Biochemist: The target is a DUF2267 domain-containing protein from Halobacteria. Where does our 88-residue minibinder sit on it?

Target: MFGALTESEFKQAVKEVAFRAGRDVDDATVAERVNAAAASFHVVRVEPDAVEHVVPAFDGTEAAYVAGPRAWPTEPEHAEDLPHILDVRARDVDRSALAGRVRQQLRTTVEQAAARGDADRLHDVLDVTYDVETWADVDLADTRGLVDGALANL

Starting binder: HDDDDSDEGRYERELREARRRRFERQAPALDAYLELLVSEGDEAAAELLALARAAVEDDDIERFEEVMYLFDLRYGAAFLALMAVFPL

Modelled complex:
């Protein structure tokens, strides 16, 4: 896992994967897919002014996208054995610096889903809270309480 | 009865279920993408596809996550893009 991509790198990767899948995508479609990936917690956008803090390898000339809780599985038990074989330097990401933003994004998502009566989205957010707790050292029990309350009011 | 023990058991069950649903979303997307790479003649993708399919056949989520990690190491940016292109 590289852990992070610049915005330019991520948009290019989306174009390349889509092209392999037989999809001719324009810039507007790429932007839509990037936004959807962030909304689904697959990636977390880091604004340029925070990039050097969160992803020290990047200089902050553009936004970055880090692997979000829904994309990054727990590092496997054998991961420490792999670095010696591949000699790949992952881009370090300070996930603790992002935990508060992700918690706030979840709360906003709950509020919007509750306003729409979107029970499927609320159930999806419950899963995301567990993925986030695996992804970073954060406790989201209060957020799950908000989801439970919203579901009860439907 | 101790409600803390019941709540902890429920927490661990729900954590496990969330991990399983993530596996269920990711496995078809990885399979579809690796098939495309194999059709282009990518032999490393063929090896990863075989490993992913074995993990899915055995219902082995931890082994599937190891395959995802290997996929990321080899195909870097495609890992992050995969779920943006193959929404489930």
């Amino acid at each position: 896992m590289f852990g992070a991509l610049t915005e330019s790198e991520f948009k290019q990767a989306v174009k390349e994967v889509a092209f392999r899948a037989g999809r001719d995508v324009d810039d507007a479609t790429v932007a839509e897919r990037v936004n959807a990936a962030a909304a689904s917690f697959h990636v977390v956008r880091v604004e340029p002014d925070a990039v050097e803090h969160v992803v020290p390898a990047f200089d902050g000339t553009e936004a970055a996208y880090v692997a979000g809780p829904r994309a990054w599985p727990t590092e496997p038990e054998h991961a420490e054995d792999l670095p010696h074989i591949l000699d790949v330097r992952a881009r370090d990401v300070d996930r603790s610096a992002l935990a508060g933003r992700v918690r706030q994004q979840l709360r906003t998502t709950v509020e919007q889903a509750a306003a729409r009566g979107d029970a499927d989205r609320l159930h999806d957010v419950l899963d995301v809270t567990y993925d986030v707790e695996t992804w970073a050292d954060v406790d989201l029990a209060d957020t799950r309480g908000l989801v439970d309350g919203a579901l009860a009011n439907l | 009865h101790d409600d803390d023990d019941s709540d902890e058991g429920r927490y661990e069950r729900e954590l496990r279920e969330a991990r399983r649903r993530r596996f269920e979303r990711q496995a078809p997307a990885l399979d579809a993408y690796l098939e495309l790479l194999v059709s282009e003649g990518d032999e490393a993708a063929a090896e990863l596809l075989a490993l992913a399919r074995a993990a899915v056949e055995d219902d082995d989520i931890e082994r599937f996550e190891e395959v995802m990690y290997l996929f990321d190491l080899r195909y870097g940016a495609a890992f992050l893009a995969l779920m943006a292109v193959f929404p489930l």

Structural biologist: It spans helices, strands and loops that mix hydrophobic and charged side chains. All structures and changes in binding here are computed, with no measurement to confirm them.

Biochemist: The first variant makes the binder mutations E14->R and A81->M. E14 hydrogen-bonds to target Y130, and A81 touches target A13, V14 and V17. What happens?

Structural biologist: Predicted binding is improved, and this becomes the baseline. The binder shifts, leaving M81 without a steady partner, while R14 lies against target L126 and Y130 and forms a salt bridge with D148. That charge pair may explain the gain, though neither mutation is isolated.

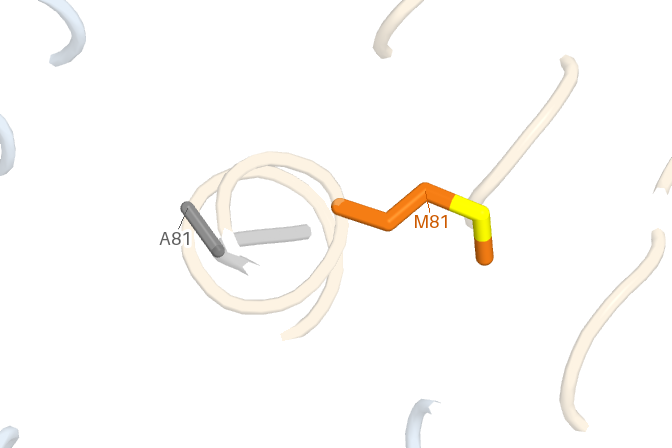
Binder A81->M, with the old binder overlaid on the new pose, the old side chain gray and the new orange; target residues, blue in close-ups, are too distant to appear. Dashes in these pictures mark polar contacts in a single prediction; the text follows the consensus of the predictions, so the two can differ.

Biochemist: What about A18->I with R22->Y? A18 touches target D127 and Y130. R22 pairs with target D131 and hydrogen-bonds to T74 and the W72 backbone.

Structural biologist: This variant scores far below the baseline. The binder cannot be placed reliably, so its new contacts are unknown. Losing arginine's salt bridge is one plausible cause.

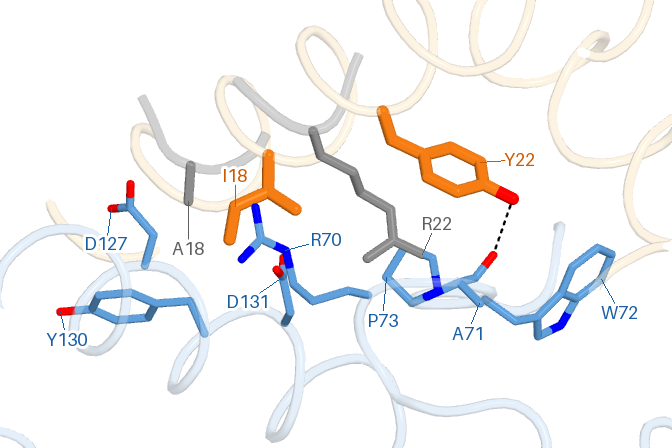
Binder A18->I and R22->Y near target W72, D127, Y130 and D131.

Biochemist: And R22->Y with R21->K, where R21 forms a salt bridge with target D127?

Structural biologist: Predicted binding is greatly reduced, again without a trustworthy placement. Lysine keeps its positive charge, so suspicion falls on the shared R22->Y, although it never appears alone.

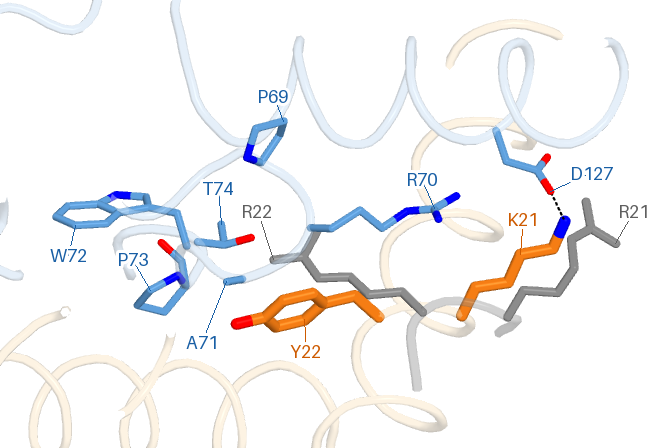
Binder R21->K and R22->Y with target P69 through T74 and D127.

Biochemist: How do L15->F and F79->M fare? L15 rests on target Y130, and F79 has no consistent contact in this baseline.

Structural biologist: They are predicted to be tolerated, and the baseline stays. F15 still meets target Y130, and M79 finds no regular partner. Both remain hydrophobic and seem to do the old residues' jobs.

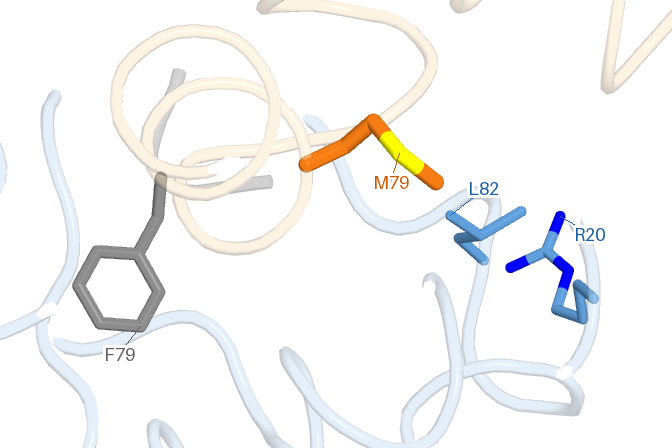
Binder F79->M with target R20 and L82, the old binder overlaid on the new pose.

Biochemist: Suppose F79->L comes with Q26->F. Q26 only grazes target R70, A71 and W72.

Structural biologist: That is predicted to diminish binding sharply. F26 meets target R70 and A71, and L79 reaches target F10, but binder R14 loses target L126 and D148. The new contacts may come at the cost of seating the binder's first helix poorly.

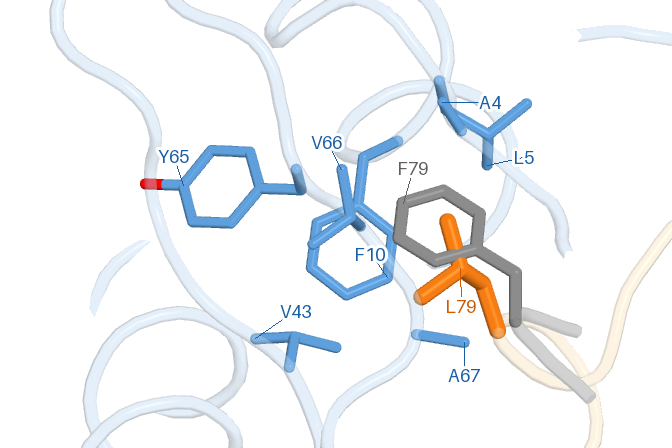
Binder F79->L with target L5, F10, V43 and Y65.

Biochemist: What of R14->H and L36->Q? R14 engages target L126, Y130 and D148, while L36 leans on target R20.

Structural biologist: The variant is predicted to bind much more weakly. H14 keeps only target Y130, and Q36 just brushes target R20 and A21. Histidine, shorter and mostly neutral, is probably a poor partner for aspartate, and glutamine gives up a hydrophobic surface. Either could matter.

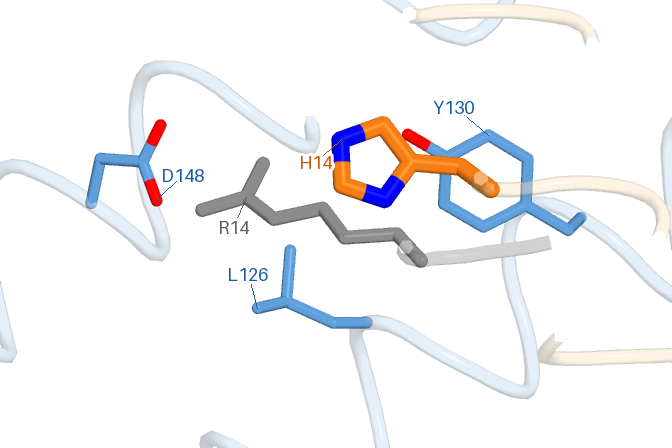
Binder R14->H with target L126, Y130 and D148.

Biochemist: Take Y69->F with D72->G. Y69 touches target E75, P76 and L82, and D72 touches target P73.

Structural biologist: Together they are predicted to boost binding, and both enter the baseline. F69 keeps those partners and adds target F2 and P73. G72 hardly reaches the target, but binder L73 and A77 now meet its F2 too. Removing a hydroxyl and a carboxylate may let these nonpolar surfaces settle together, though the credit cannot be divided.

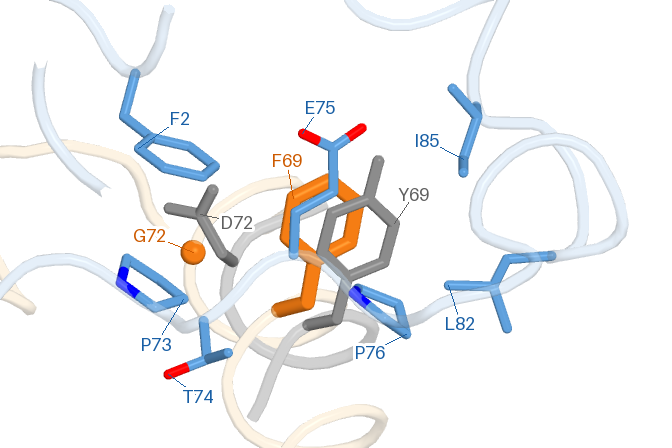
Binder Y69->F and D72->G with target F2, P73, E75, P76 and L82.

Biochemist: What do Y11->W and L70->G do? Y11 lies against target Y130 and R144, and L70 against target L82.

Structural biologist: Predicted binding is reduced. W11 retains only target Y130, and G70 has no lasting contact. Binder F69 also loses target F2, and binder R22 loses its hydrogen bonds to the target backbone. Glycine removes a hydrophobic side chain and may loosen the helix, but tryptophan could contribute too.

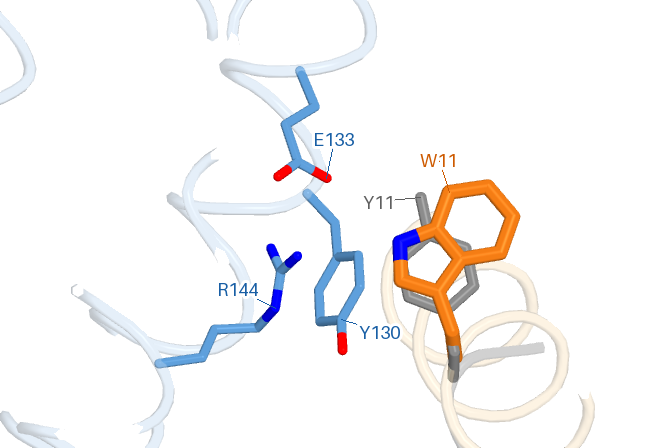
Binder Y11->W with target Y130, E133 and R144.

Biochemist: And L80->R with V85->D? L80 contacts target F2, A67 and P73, and V85 contacts target F10, R33 and V34.

Structural biologist: The pair is predicted to be severely damaging. The binder moves, and neither new residue holds on to the target. These largely hydrophobic patches probably cannot repay the cost of stripping water from a charge.

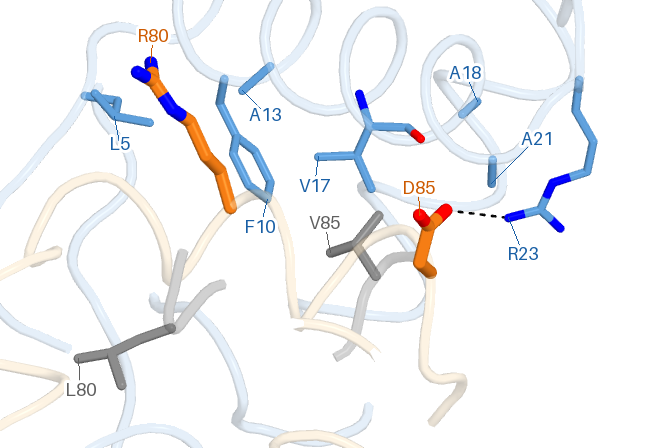
Binder L80->R and V85->D with target L5, F10, V17 and R23, the old binder overlaid on the new pose.

Biochemist: How about A18->W and A77->P? A18 touches target D127. A77 sits against target F2 and G3, with a backbone hydrogen bond to F2.

Structural biologist: Predicted binding is essentially unchanged, so neither is kept. W18 spreads across target D127, Y130 and D131, hydrogen-bonding to the last. P77 touches target F2 through L5, but the backbone bond is gone, consistent with proline lacking an amide hydrogen. Gains and losses may cancel.

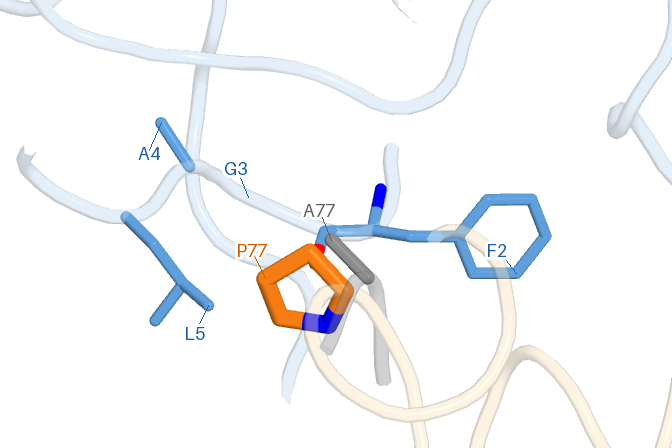
Binder A77->P with target F2, G3, A4 and L5.

Biochemist: In the binder's tail, F86 contacts target V14, V17, A18, R23 and V25, while L88 skims target A21 and R23. What follows from F86->Y and L88->Y?

Structural biologist: The variant scores below the baseline. Y86 meets only target V17 and A21, Y88 has no stable partner, and binder A77 loses its backbone bond. An added hydroxyl may suit the phenylalanine's nonpolar niche poorly, though both mutations remain suspects.

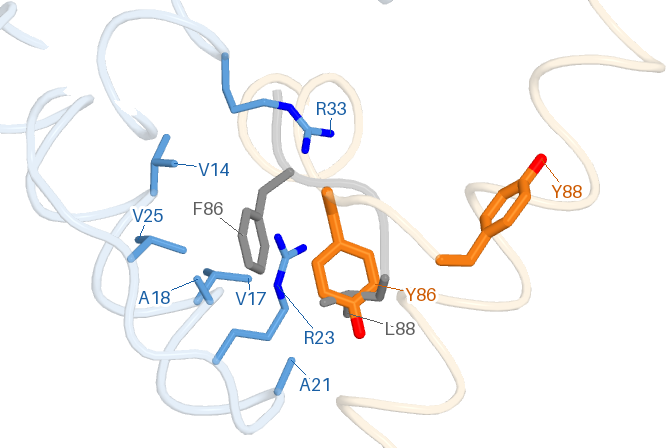
Binder F86->Y and L88->Y with target V14, V17, A21, R23 and V25.

Biochemist: What if L88->V accompanies L36->F, at the leucine beside target R20?

Structural biologist: It scores about level with the baseline, which stands. F36 covers target V17, R20 and A21, while V88 stays peripheral. Binder F86 loses target V14 and V25, perhaps offsetting the ring's broader reach.

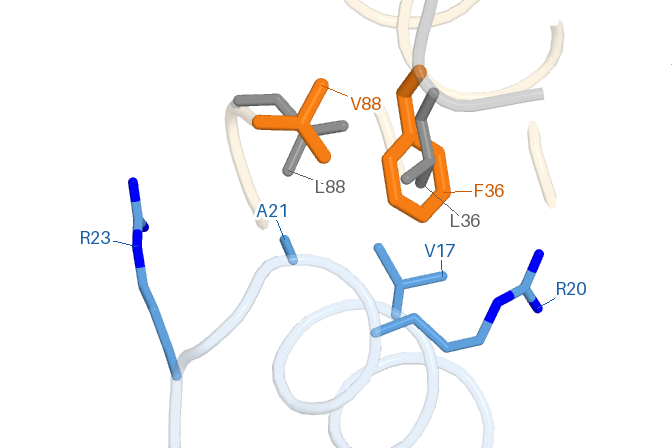
Binder L36->F and L88->V with target V17, R20, A21 and R23.

Biochemist: Consider Q26->Y and M68->I. Q26 lightly touches target R70 through W72, and M68 grazes target A71 and P73.

Structural biologist: This variant is predicted to bind far more weakly. Y26 meets target A71 and hydrogen-bonds to H42, and I68 rests on target P73. However, binder R14 leaves target L126 and D148 for D127. The Q26->F variant loses those same partners, which suggests that a ring here disturbs the first helix.

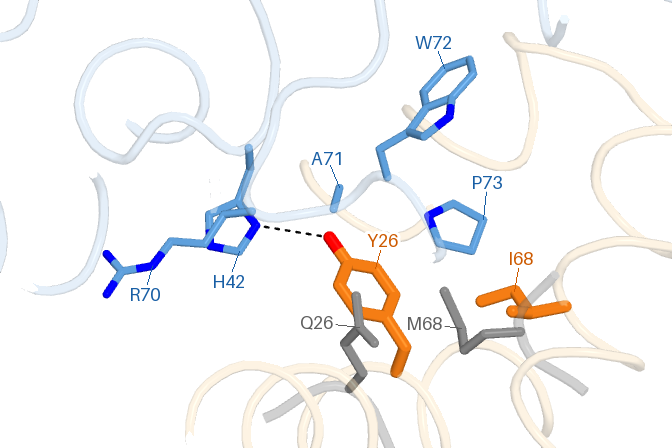
Binder Q26->Y and M68->I with target H42 and R70 through P73.

Biochemist: What about L15->E and E40->Q? L15 touches target Y130, and E40 forms a salt bridge with target R20.

Structural biologist: They are predicted to diminish binding. E15 still lies against target Y130, and Q40 hydrogen-bonds to target R20. The partners persist, but the chemistry is probably poorer: a charge now faces an aromatic ring, and a neutral amide replaces half an ion pair.

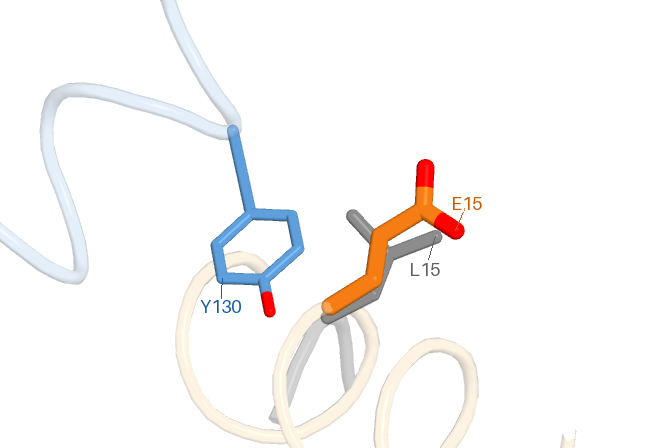
Binder L15->E beside target Y130.

Biochemist: And L15->F, at that same Y130 contact, with M81->L? In this baseline M81 nestles among target L5, F10, V43, Y65, V66 and A67.

Structural biologist: Predicted binding is about unchanged, and neither mutation is adopted. F15 keeps target Y130, and L81 keeps all of methionine's partners except target A67. Both positions appear to accept another hydrophobic shape.

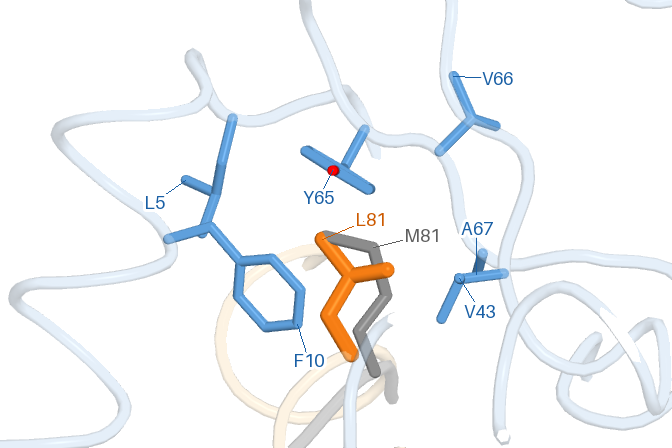
Binder M81->L with target L5, F10, V43 and Y65 through A67.

Biochemist: Which design comes out best overall?

Structural biologist: The one carrying E14->R, Y69->F, D72->G and A81->M. It scores far above the starting binder, and its interface is modelled with confidence.

Final binder: HDDDDSDEGRYERRLREARRRRFERQAPALDAYLELLVSEGDEAAAELLALARAAVEDDDIERFEEVMFLFGLRYGAAFLMLMAVFPL

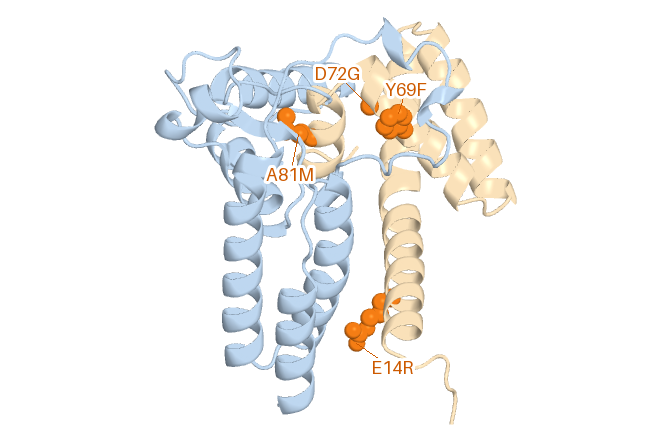
The final complex, with the target pale blue, the binder pale orange and side chains that differ from the start as orange spheres.

Biochemist: So what does this target want from a binder?

Structural biologist: The mutations come in pairs, so preferences at single positions are inferences. Along the binder's first helix, the predictions favor complementary charges: R14, R21 and R22 facing target D148, D127 and D131, and E40 facing target R20. They also favor leucine or phenylalanine at binder positions 15 and 36.

Elsewhere they favor hydrophobic side chains. Binder F69, with glycine nearby at 72, joins L70 and L80 in covering target F2, P73 and L82. Methionine or leucine at 81 fills the pocket around target F10 and V43, while binder V85 and F86 cover target V14, V17 and V34.

The predictions argue against charges at binder positions 80 and 85, aromatic rings at 26 and tyrosine at 22, and more tentatively against glutamate at 15, glycine at 70 and tyrosine at 86. A new local contact appears to be worth little when it displaces a salt bridge elsewhere.